The binder covered a mostly helical surface of an actinobacterial-type integration host factor from Olsenella. One helix presented small alanine and cysteine side chains, another presented leucines among charged residues, and loop residues bordered the patch. The binder was a nanobody, whose complementarity-determining regions (CDR1, CDR2 and CDR3) all reached this surface.

Target sequence: MDNSEYLPKHTTEERVGYLRLAQEARHERAETCRRLKRGEMTVCQFLSARTKVTEGTRLRKLVMSVPGYGVAKAERLLVELGLDGGRRVSSLGPNQRACLVAALD

Starting nanobody: EVQLVESGGGLVQAGGSLRLSCAASGSGVDFIIMRWYRQAPGKQRELVASIVRSMNANYVDSVKGRFTISRDNAENTLYLQMNSLKPEDTAVYYCWDFDLNAGNAGYWGQGTQVTVSS

Folding the sequences together gives this model.
């Protein structure tokens, strides 16, 4: 059966609104990562923020954003904690979050 | 249940060295993250050094280059080598172990006194 029924198109105003939200999300992501890299935010604060940006951050990126952690050191830490660097923060349980805070803060 | 027993404290002249030990034991506990803390009279307990298993050591700035944290995985013993000691290092030194089962509470040792005289 040909599905000729067409979903309603978004208005121009709705498309502009989605672009504005996307730009705001990119700004928040850059600001949050910058604060972490500069030591202006702790790992505990990062994990507690529970924003789309923080929850969607891969563990490798999170650890590499901590001052003093390059790619090699970050990978070694994650191996020692038994965590896969490709996982996102959103996949972490409470004990794993506590483990990262204890290791990094 | 975890037991942490510190030893190696004592009286030492400024510029001297001490090596603290923390014997860690407990069934069913993985000693992933261990730390040394210290508490001087009238002050809050502060972090001195942290280690993840036998790597990723971190230090408070005031002891960097002077103190070295390490551990013997075979003996489950945590060490703090303290060199170039200063009177301001005088404190009770505590061993601490992260416990996944107790959340962030962890386990504390009873402490060992370090006194650095001028």
């Amino acid at each position: 059966m040909d599905n000729s029924e067409y979903l309603p198109k978004h208005t121009t105003e709705e498309r502009v609104g989605y672009l504005r939200l996307a730009q705001e999300a990119r700004h928040e992501r850059a600001e949050t990562c910058r604060r972490l890299k500069r030591g202006e935010m702790t790992v505990c604060q990062f994990l507690s923020a529970r924003t789309k940006v923080t929850e969607g951050t891969r563990l490798r990126k999170l650890v590499m954003s901590v001052p003093g952690y390059g790619v090699a050191k970050a990978e070694r830490l994650l191996v020692e904690l038994g965590l896969d660097g490709g996982r996102r923060v959103s996949s972490l349980g409470p004990n794993q979050r506590a483990c990262l805070v204890a290791a990094l803060d | 249940e975890v037991q942490l027993v510190e030893s190696g404290g004592g009286l030492v002249q400024a510029g001297g060295s001490l090596r603290l030990s923390c014997a860690a034991s407990g069934s069913g506990v993985d000693f992933i993250i261990m730390r040394w803390y210290r508490q001087a009279p009238g002050k809050q307990r502060e972090l001195v050094a942290s280690i993840v298993r036998s790597m990723n050591a971190n230090y408070v700035d005031s002891v960097k280059g002077r103190f070295t944290i390490s551990r013997d995985n075979a003996e489950n013993t945590l060490y703090l080598q303290m060199n170039s000691l200063k009177p301001e290092d005088t404190a009770v030194y505590y061993c601490w172990d992260f416990d996944l089962n107790a959340g962030n509470a962890g386990y504390w040792g009873q402490g060992t006194q370090v006194t650095v005289s001028s």

Residues are numbered sequentially along each chain, rather than by an antibody scheme, and belong to the nanobody unless assigned to the target. All structures and outcomes were computed predictions, with none measured experimentally.

## Variant 1: R35K and L100M

R35 in CDR1 lay against target A102 and hydrogen-bonded to its backbone, while L100 in CDR3 touched target N95 and C99. Substituting lysine and methionine gave a predicted gain, and both were kept. The new residues preserved those contacts, and the M100 backbone added a hydrogen bond to target N95. That bond may have helped, although neither substitution was tested alone.

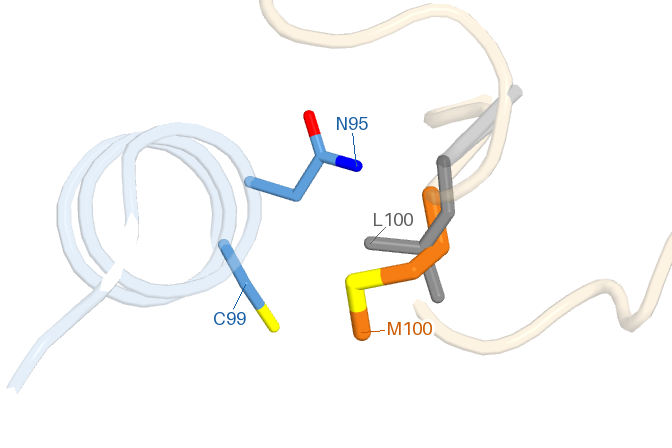
L100M is shown beside target N95 and C99, with the old side chain gray, the new one orange and target residues blue. Throughout, dashed lines are the polar contacts of just the one model drawn; the text follows the consensus of the predictions, so the two can differ.

## Variant 2: I32F and M55F

Phenylalanine replaced both I32 in CDR1, which grazed target L81, and M55 in CDR2, which rested on target R76. Predicted binding improved, making this the best design so far. F32 settled against target L81, and F55 spanned target R76 and E80. Together, the broad rings probably added enough packing to outweigh the hydrogen bonds that R53 and S54 lost with target E80.

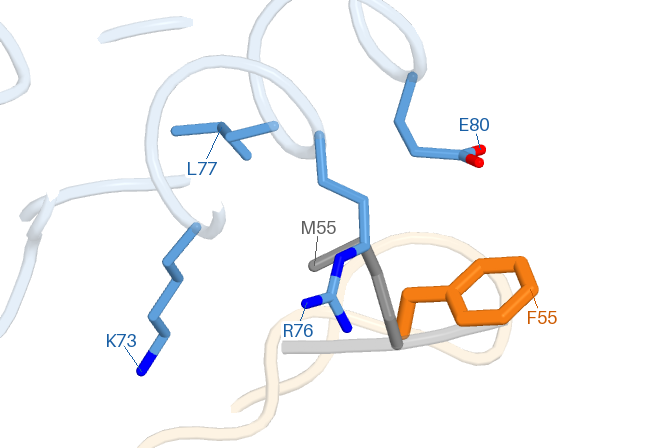
M55F is shown with target K73, R76, L77 and E80.

## Variant 3: N104F

N104 in CDR3, which had no consistent contact with the target, became phenylalanine. The calculation disfavored the substitution, and it was dropped. F104 reached target A98 and V101, and N56 met target R76, so the contacts did not explain the loss.

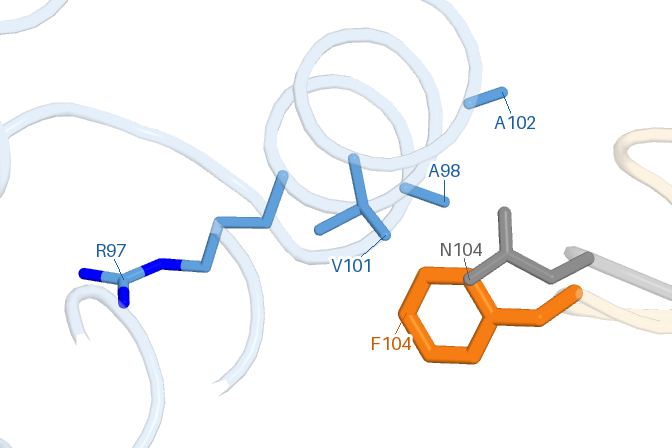
N104F is shown near target A98 and V101.

## Variant 4: I33V

I33 in CDR1, lying against target C99, A102 and A103, was shortened to valine. This was predicted to strengthen binding and was carried forward. V33 kept only target A102 and A103. Meanwhile, N56 moved from target L77 to target K73, hydrogen-bonding to its backbone, and N58 lost a hydrogen bond to target Y69. The smaller side chain may have let CDR2 settle more favorably.

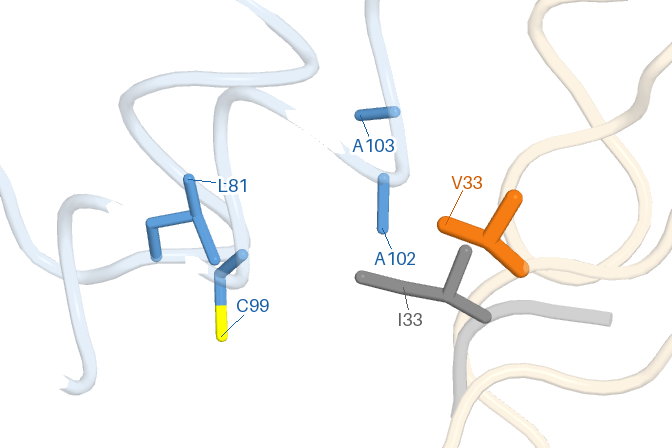
I33V is shown with target C99, A102 and A103.

## Variant 5: F32G and S50A

F32, by now against target L81 and C99, became glycine, and S50 in CDR2, which brushed target A103, became alanine. A large predicted loss followed. Neither new residue held a contact, and the salt bridge between R53 and target E80 disappeared. Removing the ring was a plausible cause, though S50A could have contributed.

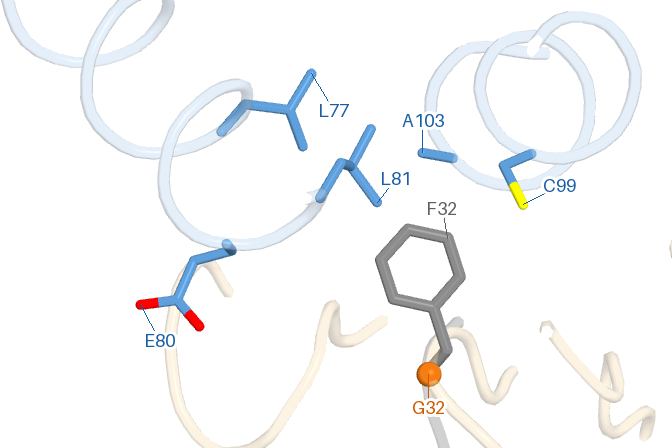
F32G is shown with target E80, L81 and C99.

## Variant 6: N56W and F98P

Tryptophan replaced N56, which bonded to the backbone of target K73, and proline replaced F98 in CDR3, which covered target A98, C99 and A102. The pair was strongly disfavored by the calculation. The nanobody could not be placed reliably, leaving no contacts to interpret. Crowding by tryptophan or a backbone constrained by proline might have been responsible.

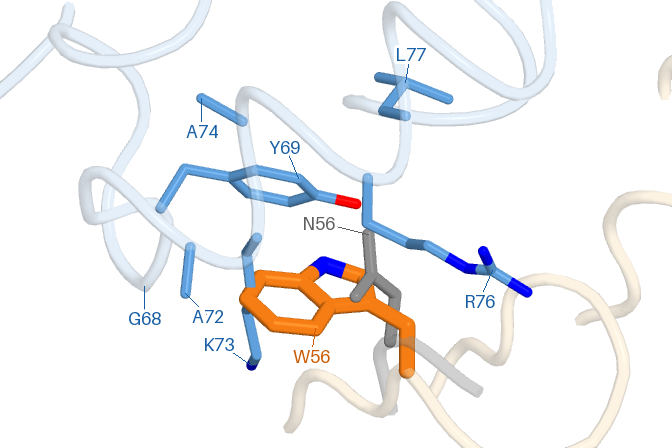
N56W is laid onto the earlier design's pose, near target K73, R76 and L77.

## Variant 7: F32T

Threonine alone was substituted for F32, the ring against target L81 and C99. Predicted binding was greatly reduced. T32 only skimmed those residues, and N56 shifted from target K73 back to target L77. A short, polar side chain apparently could not fill this hydrophobic site.

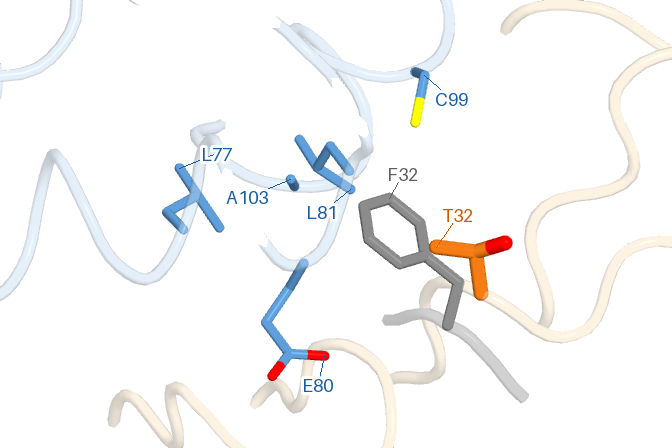
F32T is shown beside target L81 and C99.

## Variant 8: N58Y and M100E

N58 in CDR2, hydrogen-bonded to target K73, became tyrosine, while M100, resting on target N95, became glutamate. The result was a large predicted loss. No dependable binding arrangement emerged, so the added bulk at 58 could not be separated from the new charge at 100.

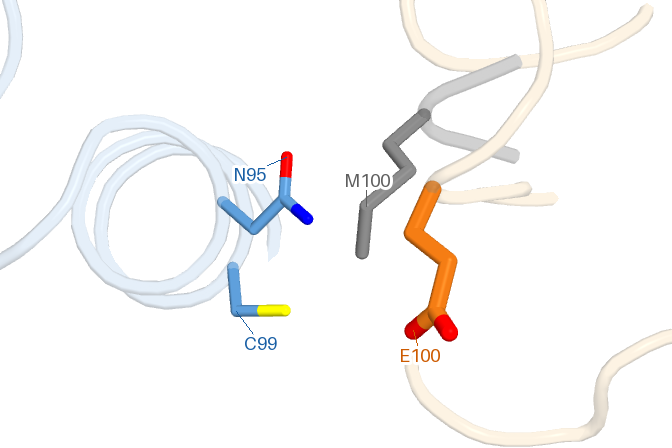
M100E is laid onto the earlier design's pose, beside target N95 and C99.

## Variant 9: N58R and W96F

Arginine replaced N58, a partner of target K73, and phenylalanine replaced W96 in CDR3, which grazed target A102. Together they were predicted to weaken binding. R58 bonded instead to the backbone of target L104, F96 made no lasting contact, and K35 lost its hydrogen bond to the backbone of target D105. The new interactions seemingly did not repay those displaced.

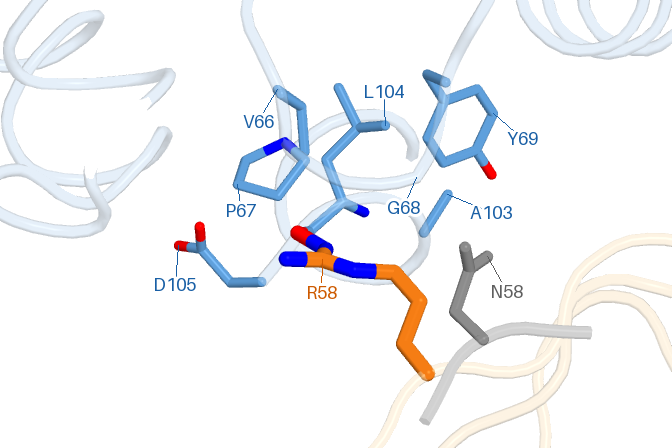
N58R is shown with target Y69, L104 and D105.

## Variant 10: F55L and F98V

F55, on target R76 and E80, became leucine, and F98, on target A98, C99 and A102, became valine. Predicted binding fell sharply. L55 touched target R76 and L77, V98 retained only target A102, and hydrogen bonds to target K73 and D105 were lost. The smaller aliphatic groups probably covered the helices less well, though their separate effects were unresolved.

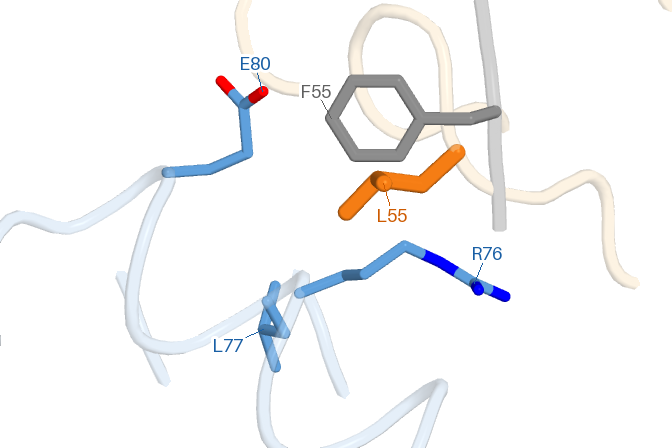
F55L is shown with target R76, L77 and E80.

## Variant 11: F32G and F98M

Glycine replaced F32, which lay on target L81 and C99, and methionine replaced F98, on target A98, C99 and A102. The calculation strongly disfavored this combination. M98 kept the same partners, whereas G32 lost contact and N56 and A57 let go of target K73. This suggested a cost at position 32, without establishing that methionine was harmless.

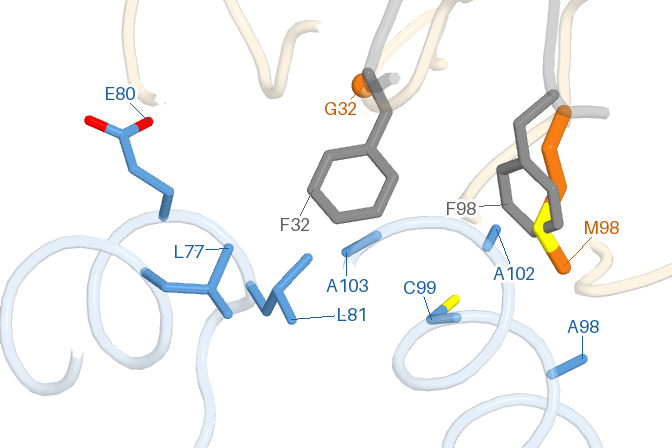
F98M and F32G are shown with target L81, A98, C99 and A102.

## Variant 12: F98Y

Tyrosine added a hydroxyl to F98, the ring covering target A98, C99 and A102. Predicted binding was reduced. Y98 kept target C99 and A102 but left target A98, and M100 came away from target N95. Accommodating a polar group on this nonpolar patch may have shifted CDR3.

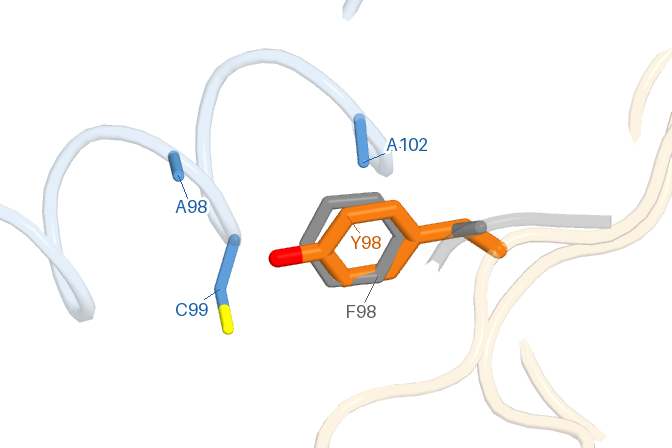
F98Y is shown beside target A98, C99 and A102.

## Variant 13: F32L

F32, in contact with target L81 and C99, was changed to leucine. This was predicted to weaken binding substantially. L32 reached only target L81, and K35 and N56 lost hydrogen bonds to the backbones of target D105 and K73, respectively. Hydrophobicity alone therefore seemed insufficient without the reach and flat shape of the ring.

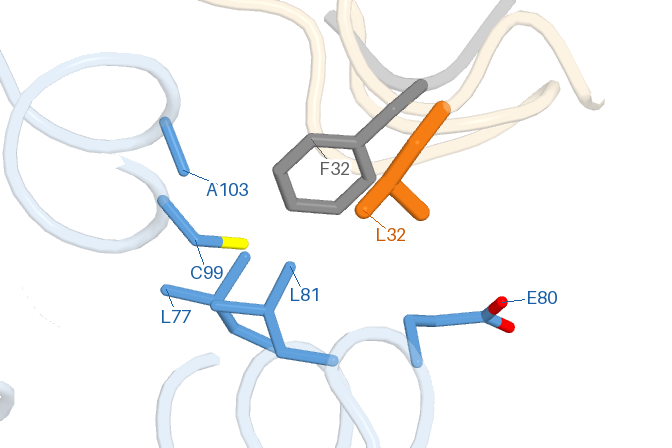
F32L is shown with target L77, L81 and C99.

## Variant 14: F55H and M100N

Histidine replaced F55, on target R76 and E80, and asparagine replaced M100, on target N95. The predicted loss was large. N100 still met target N95, but H55 merely brushed target E80, and N56 left target K73. Poorer packing at 55 was one possible reason, although both positions had become more polar.

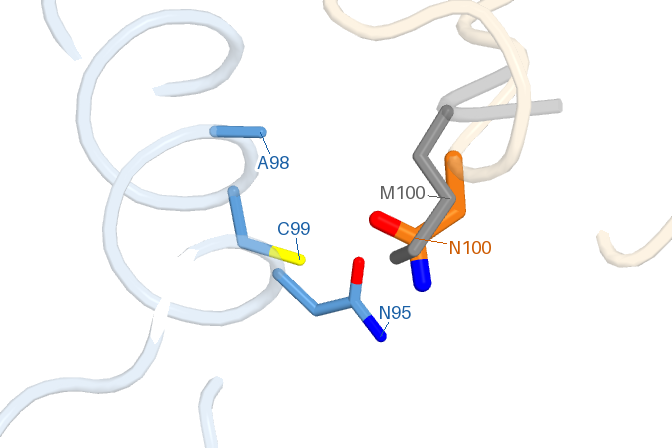
M100N is shown with target N95, A98 and C99.

## Variant 15: N56D and F98R

N56, bonded to target K73, became aspartate, and F98, over target A98, C99 and A102, became arginine. Predicted binding was much reduced. D56 still touched target K73 but lost the backbone hydrogen bond, perhaps because aspartate lacks the amide donor. R98 made only glancing contacts, consistent with a charge ill suited to a largely nonpolar patch. Either substitution could have contributed.

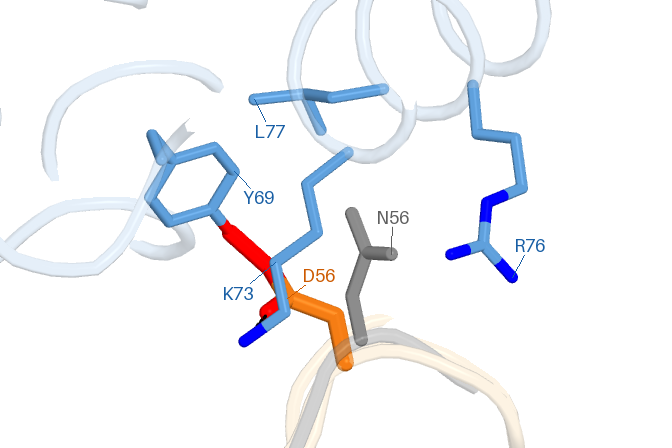
N56D is shown with target Y69, K73, R76 and L77.

## Variant 16: R53Y

R53 in CDR2, which lay against target E80 and formed a salt bridge with it, became tyrosine. The substitution was heavily disfavored by the calculation. Y53 still touched target E80, but its neutral ring could not form the salt bridge, suggesting that charge pairing mattered beyond contact alone.

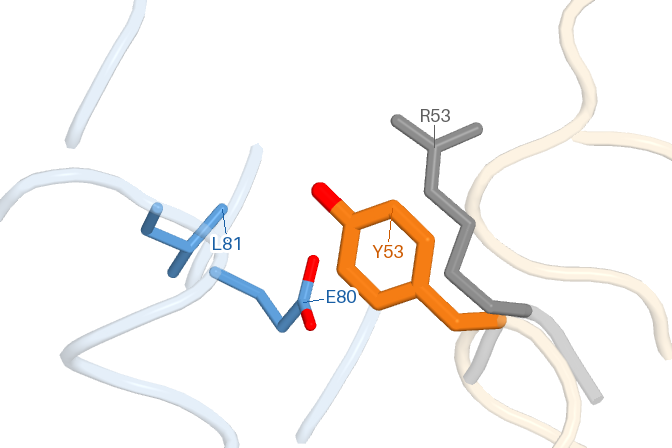
R53Y is shown beside target E80 and L81.

## Variant 17: F98G

Glycine removed the side chain of F98 from target A98, C99 and A102. This brought a large predicted loss. G98 had no stable contact, K35 lost its bond to target D105, and M100 moved from target N95 to target C99. The ring probably both covered the helix and steadied neighboring interactions.

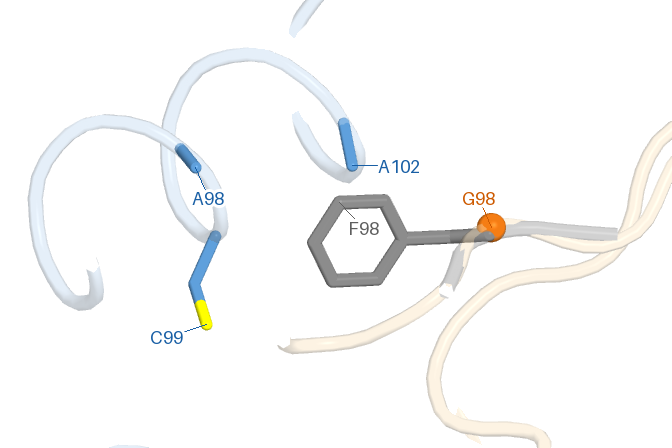
F98G is shown with target A98, C99 and A102.

## Variant 18: F98N and M100E

Asparagine replaced F98, on target A98, C99 and A102, while glutamate replaced M100, on target N95. Binding was predicted to be far weaker. No reliable placement was found, so contacts offered no explanation, though a loss of hydrophobic surface in CDR3 was a plausible cause.

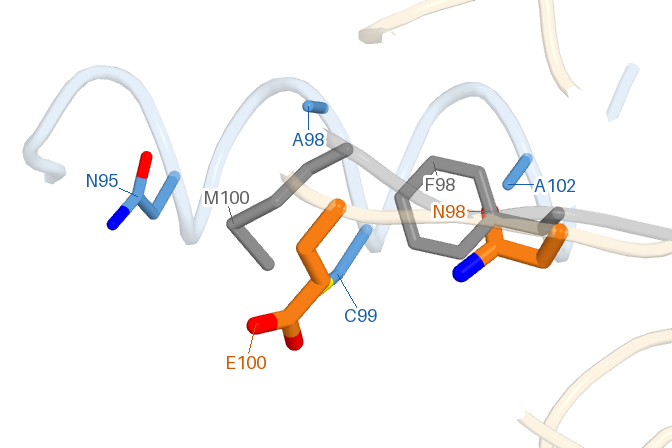
F98N and M100E are laid onto the earlier design's pose, near target N95, A98, C99 and A102.

## The resulting design

Variant 4 was the best design overall. It carried I32F, I33V, R35K, M55F and L100M, and its predicted binding was greatly improved over the start, with a confidently modelled interface.

Final nanobody: EVQLVESGGGLVQAGGSLRLSCAASGSGVDFFVMKWYRQAPGKQRELVASIVRSFNANYVDSVKGRFTISRDNAENTLYLQMNSLKPEDTAVYYCWDFDMNAGNAGYWGQGTQVTVSS

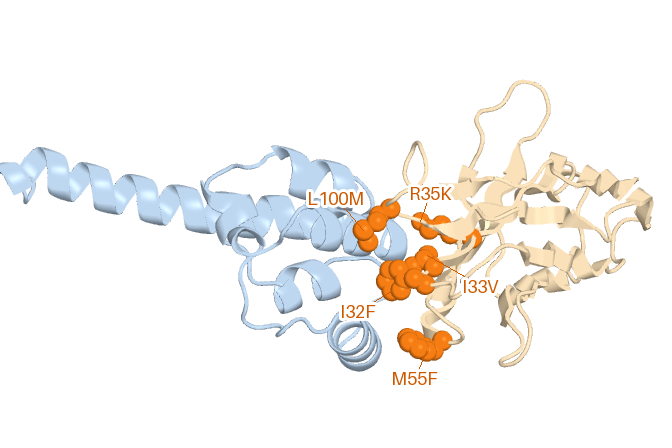
The final complex is shown with the target pale blue, the binder pale orange and side chains that differ from the start as orange spheres.

The predictions favored a hydrophobic center, with phenylalanine at 32 against target L81 and C99, and phenylalanine at 98 across target A98, C99 and A102. Beside them, valine was preferred to isoleucine at 33, over target A102 and A103. Arginine at 53 supplied a positive charge opposite target E80. Single substitutions supported each of these preferences.

The evidence elsewhere came from paired substitutions and was less specific. The favored design placed phenylalanine at 55 along target R76 and E80, methionine at 100 on target N95, and lysine at 35 against the backbone of target A102 and D105. Small, neutral amides at 56 and 58, together with the A57 backbone, hydrogen-bonded to target K73.

The predictions argued against shrinking the rings at 32 and 98, making either position polar, replacing the charge at 53 with a neutral ring, or adding phenylalanine at 104. Overall, they favored well-fitted nonpolar rings on the target's helices, bordered by matched charges and hydrogen bonds.